Biochemist: The target is an AfsA-related hotdog domain-containing protein from an unclassified Amycolatopsis.

Target sequence: MIQKMRGDGMPGATKLVGGQGVAECDWDRIRDEIAHRGTSGEVEIHPLTHGPLSDRSETHKHNPHNVLVAGLEPVGDHEFEAALRLHNDQEFQLDHMGVHVQGMIVLEAARQMYLAVCERYYPGEGEIHLFDKMETTFRNFLYPLETRLRSAVTAGTSDLGRPVFDVRTEFRQAGLHIAEVRTVGTALSAQSLERKEHRGAERALRHALKNAPAPDPAR

Starting minibinder: MDVFDPSPDDPIPLVLAVNRAQLEAIERGDRRWDALFGPNGRAIVIYKGDLYVYRNRRLRKVASRRRR

This is the structural model for those sequences.
Amino acid sequence: MIQKMRGDGMPGATKLVGGQGVAECDWDRIRDEIAHRGTSGEVEIHPLTHGPLSDRSETHKHNPHNVLVAGLEPVGDHEFEAALRLHNDQEFQLDHMGVHVQGMIVLEAARQMYLAVCERYYPGEGEIHLFDKMETTFRNFLYPLETRLRSAVTAGTSDLGRPVFDVRTEFRQAGLHIAEVRTVGTALSAQSLERKEHRGAERALRHALKNAPAPDPAR
Amino acid sequence: MDVFDPSPDDPIPLVLAVNRAQLEAIERGDRRWDALFGPNGRAIVIYKGDLYVYRNRRLRKVASRRRR
């Protein structure tokens, strides 16, 4: 009696629902298994879709596996949405055996969302974003399933004339608020950053050398 | 009976990529995974391209990634 697969409505077919980290080649393998078993007409595949990944240059990531933001688009005045795309790192050797995503992934996704939004929709003479503050509230556990990010941006100018961004990013899953991250930062030129880094690194190294233990004379 | 055999009475199957520690926990029947798979749920678990079928808190490999 279970053979009653009807074309006149939604059949009683099995639905495969995709979670995070399932690549297209994985779905190809699943489709091959379905075809081999001769049940392809009774299995519906629903991959997790997220749209195009954010540019690696916008998220400041070399490895595309580390890009966590996809499908970024404006949804209102100074409001933006994207999907979380989690490539579950198979080289993650920490003692994380649980079903929920680590909170640090939420922070990194919020950082990438901030950068992608600001660089794409608030371009200016500032090229580098420095974070002054990140405030995070975790409300519910995040699972490796479909997740939406929504950011609201308040843009301004500091007393020194530098662009300032106050970005509030909300993570939602299954109708629940997962987390909220407020990121406040300033934009400055790459040249200004280089000068700050040079001075800071010189000072830090000089301090370290003054307080370092004596080197081994047998060098 | 696995996830590839249609059954209208079964829970909705999930397809999920996992890391090594998660795969081992699922293989041991770690109850923390009941939140996603349920005790009688069906799922496909993917680890480094290998396909596993989850059923009755057990994993069974169904297909291996072809090596070159």

Structural biologist: All structures and binding outcomes here are computed predictions, not measurements.

Biochemist: If the binder takes Asp5 to Ala and Ala17 to Pro, does it lose grip?

Structural biologist: No, its predicted grip tightens, and this variant becomes the template. Ala17 lies against target Gly21 and hydrogen-bonds through its backbone to Asn88. Proline keeps both and adds target Gln20, Val22 and Asp89, so its compact ring may suit the end of this binder strand. Ala5 grazes target Thr14, where aspartate has no lasting contact. The edits' shares can't be separated.

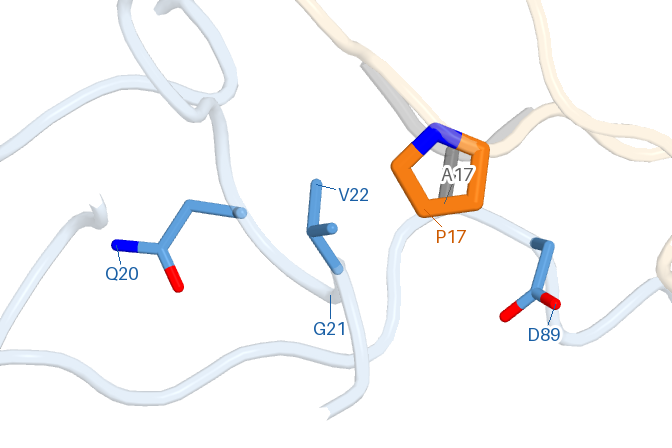
Ala17 to Pro beside target Gln20, Gly21, Val22 and Asp89, with the old side chain gray, the new one orange and target residues blue. In every panel, a dashed line is a polar contact in that particular model; the description keeps to bonds found in a majority of the models.

Biochemist: Gain, loss or no change from Phe4 to Ile with Val18 to Ser?

Structural biologist: A large predicted loss, with no reliable placement of the binder. In the template, Phe4 rests on target Glu33, Ile34 and Arg37, while Val18 only brushes target Asn88 and Asp89. Losing the broad ring seems the likelier cause, though both edits may matter.

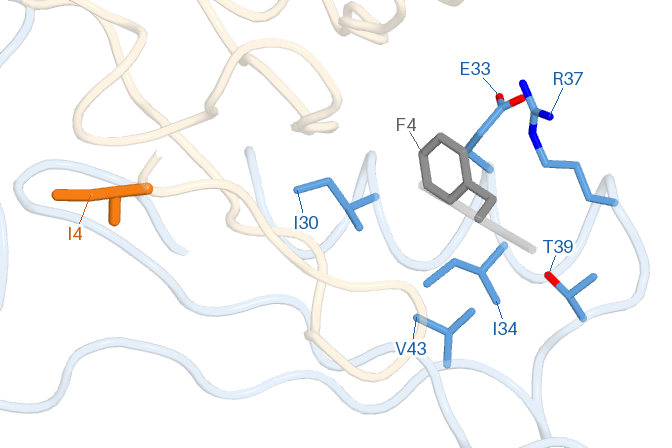
Phe4 to Ile, overlaid on the template's pose, near target Ile30, Glu33, Ile34 and Arg37.

Biochemist: Could Pro17 to Leu with Arg32 to Lys weaken the interaction?

Structural biologist: Yes, it likely does. Of proline's partners on the target, leucine keeps only Gly21, and the hydrogen bond to Asn88 goes. A longer side chain may fit this loop poorly. Binder position 32 just skims target Val99 either way.

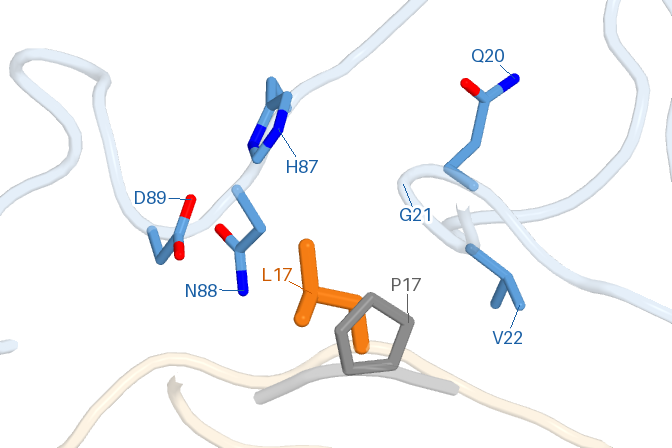
Pro17 to Leu near target Gln20, Gly21, Val22 and Asn88.

Biochemist: Pro13 to Trp and Asn19 to Ile: good or bad for binding?

Structural biologist: Bad; predicted binding drops sharply, leaving no trustworthy pose. The template's Pro13 sits on target Thr14 and Leu16 and pairs backbones with Val17, while its Asn19 touches target Asp89. Tryptophan might crowd the pairing, or greasy isoleucine might sit poorly beside an acid.

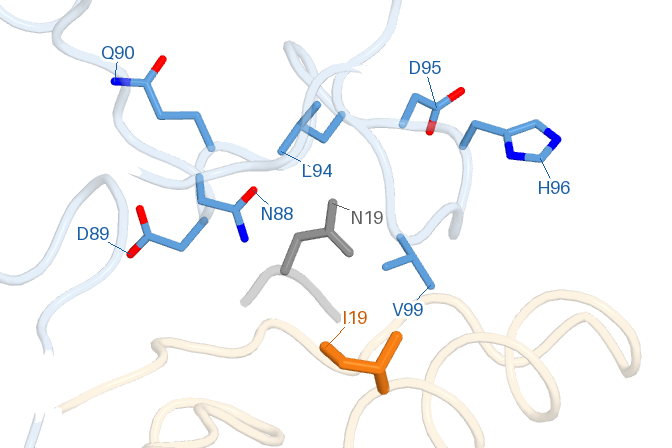
Asn19 to Ile, overlaid on the template's pose, near target Asn88, Asp89 and His96.

Biochemist: How do Ile12 to Glu and Pro13 to Phe change binding?

Structural biologist: They boost it in the model, giving a new template. Glu12 keeps isoleucine's contacts with target Lys15 and Val17, and its charge may complement the lysine. Phe13 keeps proline's contacts and, having a backbone NH, also hydrogen-bonds to target Lys15, as binder Pro11 now does. Longer strand pairing may outweigh the loss of binder Asp2's salt bridge to target Arg37.

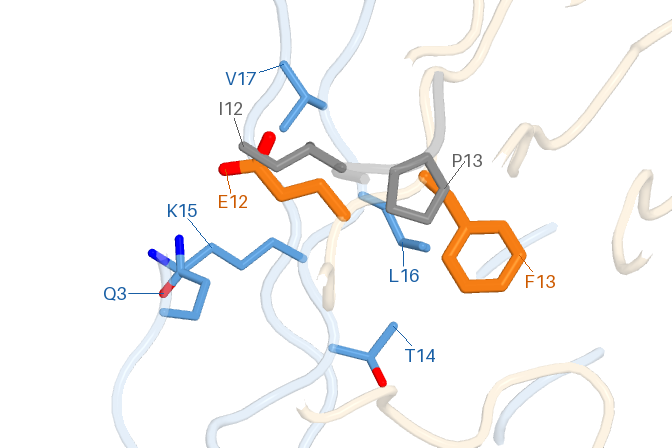
Pro13 to Phe and Ile12 to Glu along target Thr14, Lys15, Leu16 and Val17.

Biochemist: With Asn19 to Phe and Arg32 to Tyr, does the grip slip?

Structural biologist: Yes, it is expected to loosen. In this template, Asn19 hydrogen-bonds to the backbone of target His96. Phenylalanine's ring cannot, and leans on target Leu94 instead. Binder position 32 still only grazes target Val99, so I suspect the lost bond.

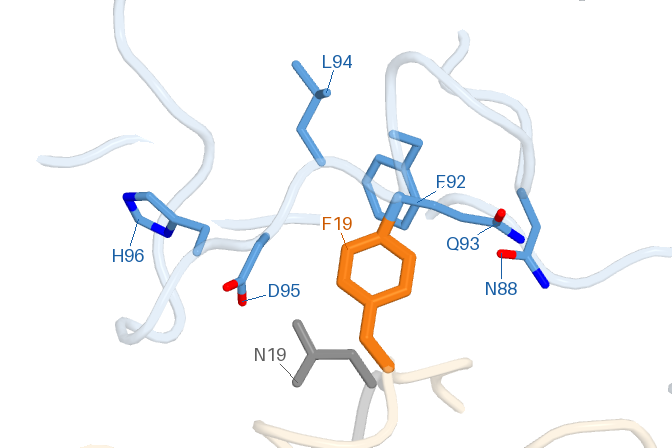
Asn19 to Phe near target Leu94, Asp95 and His96.

Biochemist: Pro17 to Phe plus Ala63 to Lys: gain, loss or neither?

Structural biologist: A predicted loss. Phe17 reaches target Leu94 but gives up Gln20, and binder Leu16 leaves target Gly19. As with leucine, bulk may unsettle this strand end. However, Ala63 rests on target Glu33, whereas lysine merely brushes it and Arg29, so that edit may contribute.

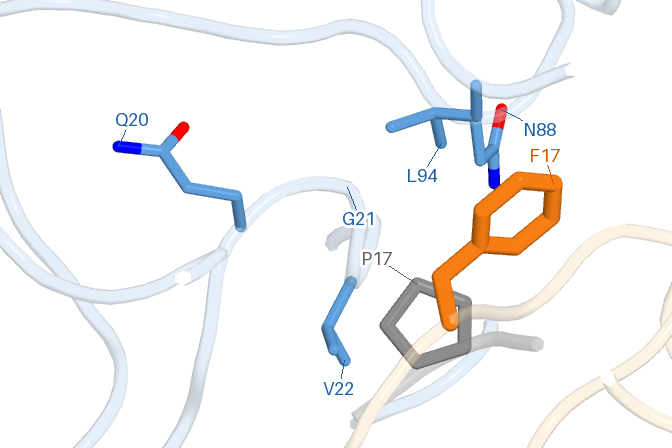
Pro17 to Phe among target Gln20, Gly21, Asn88 and Leu94.

Biochemist: Might Val15 to Ser with Asn19 to Phe weaken things?

Structural biologist: Yes, probably by a lot; no dependable pose emerges. The template's Val15 nestles against target Leu16, Val17, Val22 and Trp27, pairing backbones with Val17 and Gly19. Small, polar serine would leave that greasy patch underfilled. Phe19 forfeits the bond to target His96, but the earlier variant carrying it keeps a pose, which casts suspicion on serine.

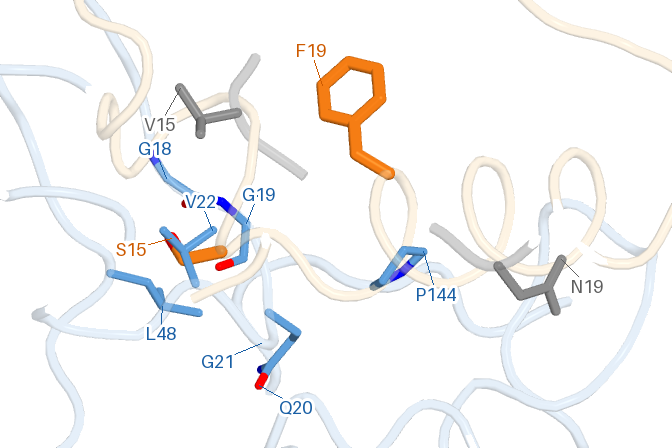
Val15 to Ser and Asn19 to Phe, overlaid on the template's pose, with target Gly18, Gly19, Val22 and Pro144.

Biochemist: Lys48 to Gln and Arg67 to Lys: good idea or bad?

Structural biologist: Neither, really. Predicted binding holds steady, and the template stays. Lys48 touches target Gln90 and Arg67 touches target His36, while their replacements find no lasting partner. Both contacts appear dispensable.

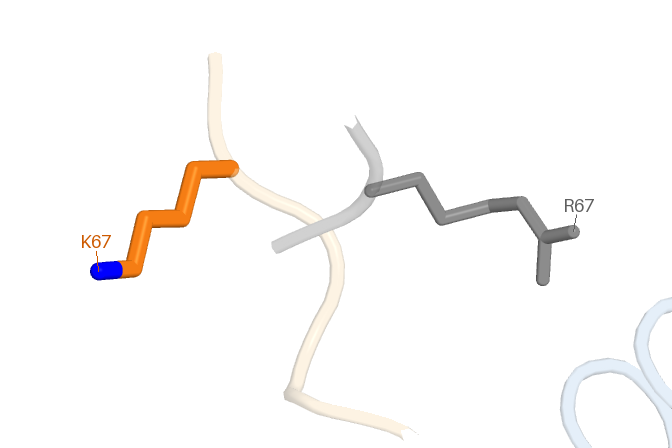
Arg67 to Lys, with the old binder overlaid on the new pose and no target residue near enough to draw.

Biochemist: Briefly, what do Phe4 to Trp and Pro11 to Thr do?

Structural biologist: They leave modelled binding about as is, so neither is kept. Trp4 stays on target Glu33, trading Ile34 and a backbone bond to Thr14 for Arg37. Another aromatic ring seems acceptable against this helix. Thr11 retains proline's backbone bond to target Lys15, which needs no particular side chain.

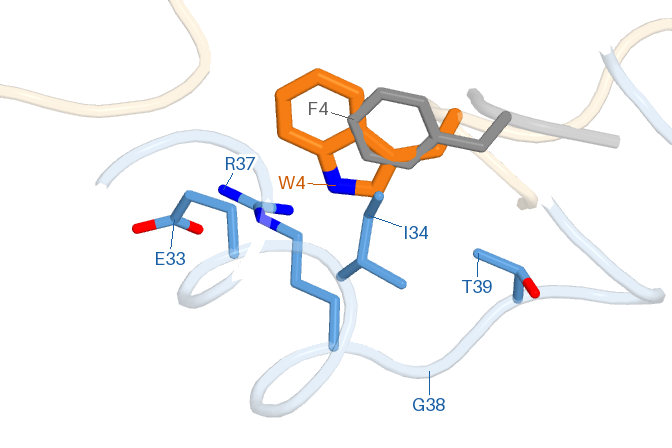
Phe4 to Trp against target Glu33, Ile34 and Arg37.

Biochemist: Would Arg65 to Glu with Arg67 to Ala cost any grip?

Structural biologist: No, the predicted grip stays about the same. The binder's tail gives up a glancing contact with target Arg29 and its hold on His36, suggesting that it contributes little.

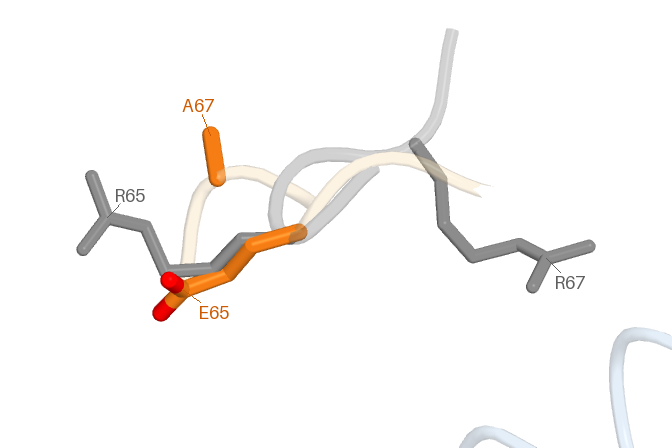
Arg67 to Ala and Arg65 to Glu, with the old binder overlaid on the new pose and no target residue near enough to draw.

Biochemist: Gain or loss from Arg65 to Phe and Arg67 to His?

Structural biologist: No real change is predicted, and the template stands. Phe65 settles on target Arg29, which arginine only brushes, but His67 lets go of target His36, and binder Gly49 loses its hydrogen bond to that same Arg29. These shifts may cancel or simply matter little.

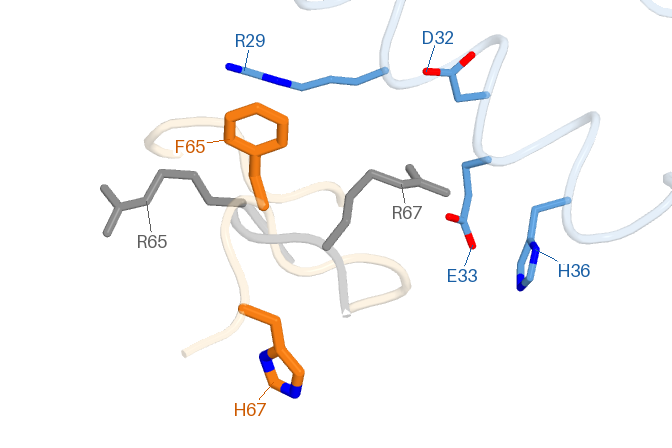
Arg65 to Phe and Arg67 to His near target Arg29, Glu33 and His36.

Biochemist: Could Phe13 to Pro with Leu36 to Phe weaken the interaction?

Structural biologist: Unlikely; it should strengthen it, and this becomes the template. Phe36, on a binder helix, keeps leucine's contacts with target Val99 and Tyr143 and adds Leu145, plausibly covering that hydrophobic patch better. With proline restored, binder positions 11 and 13 lose their backbone bonds to target Lys15, but Phe4 regains target Arg37 and Thr39. So the longer pairing is not essential, though neither edit can claim the gain alone.

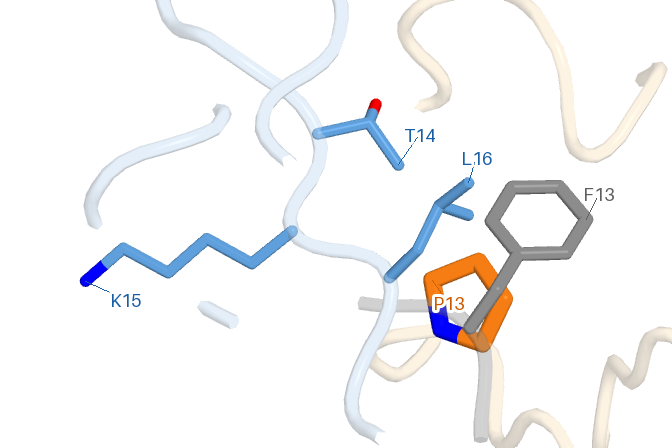
Phe13 to Pro beside target Thr14, Lys15 and Leu16.

Biochemist: Pro13 to Arg and Arg32 to Met: helpful or harmful?

Structural biologist: Harmful; predicted binding falls steeply and the binder shifts. Arg13 only skims target Lys15 and Val17, losing proline's packing and backbone pairing, while Met32 loses arginine's faint contacts around target Val99. Binder Glu12 and Asn19 lose hydrogen bonds too. A positive charge beside target Lys15 may be the trouble.

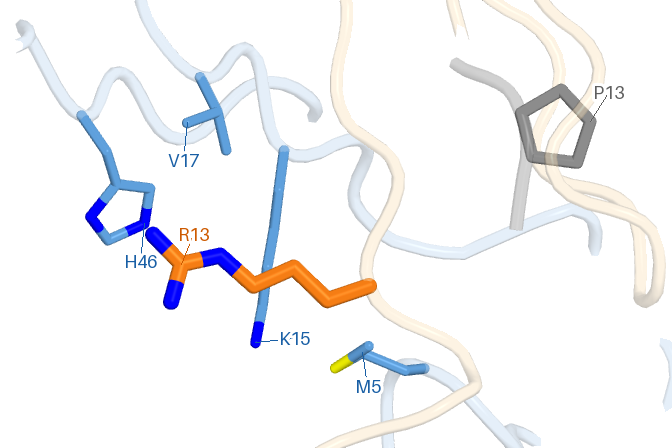
Pro13 to Arg near target Lys15 and Val17, with the old binder overlaid on the new pose.

Biochemist: What do Val15 to Trp and Phe36 to Leu do to binding?

Structural biologist: They erode it severely in the prediction, leaving no credible pose. Leu36 works in earlier templates, so tryptophan is the main suspect. It probably overfills valine's niche among target Leu16, Val22 and Trp27, disrupting the backbone pairing.

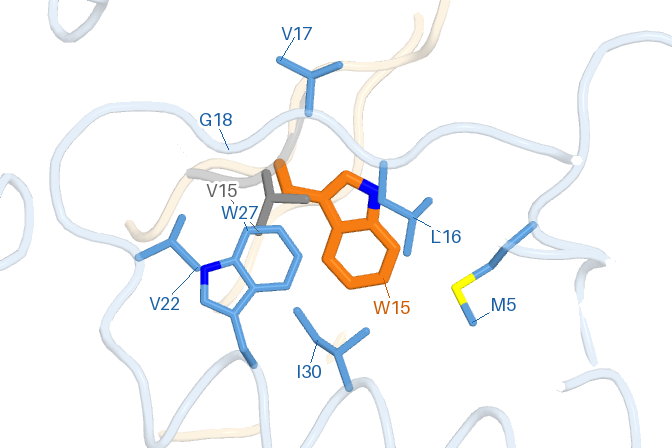
Val15 to Trp among target Leu16, Val17, Val22 and Trp27.

Biochemist: Which design comes out best?

Structural biologist: The template carrying Asp5 to Ala, Ile12 to Glu, Ala17 to Pro and Leu36 to Phe. It is predicted to bind far better than the start, with a confidently modelled interface.

Final sequence: MDVFAPSPDDPEPLVLPVNRAQLEAIERGDRRWDAFFGPNGRAIVIYKGDLYVYRNRRLRKVASRRRR

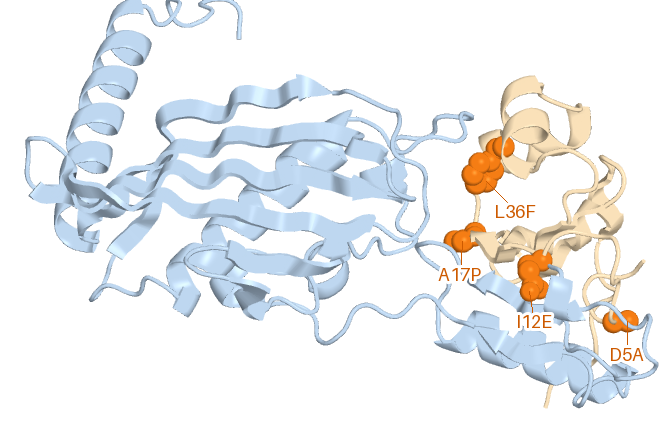
The final complex, with the target pale blue, the binder pale orange and side chains that differ from the start as orange spheres.

Biochemist: So what does this target want?

Structural biologist: The predictions favor a binder strand paired with target Val17 and Gly19, with a modest hydrophobic side chain like Val15 facing target Trp27. Around it, they favor proline or phenylalanine at binder position 13, compact Pro17, and polar Asn19 for the backbone of target His96. Glu12 suits target Lys15. Aromatic rings do well at binder position 4, against the target's Glu33 to Arg37 stretch, and at 36, against target Val99, Tyr143 and Leu145. Binder Gln22 and Trp33, never edited, hydrogen-bond to the target backbone at Gly98 and Met97.

Since the edits come in pairs, the warnings are inferences: on the binder, avoid serine or tryptophan at 15, tryptophan or arginine at 13, bulk at 17, greasy residues at 19 and isoleucine at 4. Edits at 48, 65 and 67 make little predicted difference.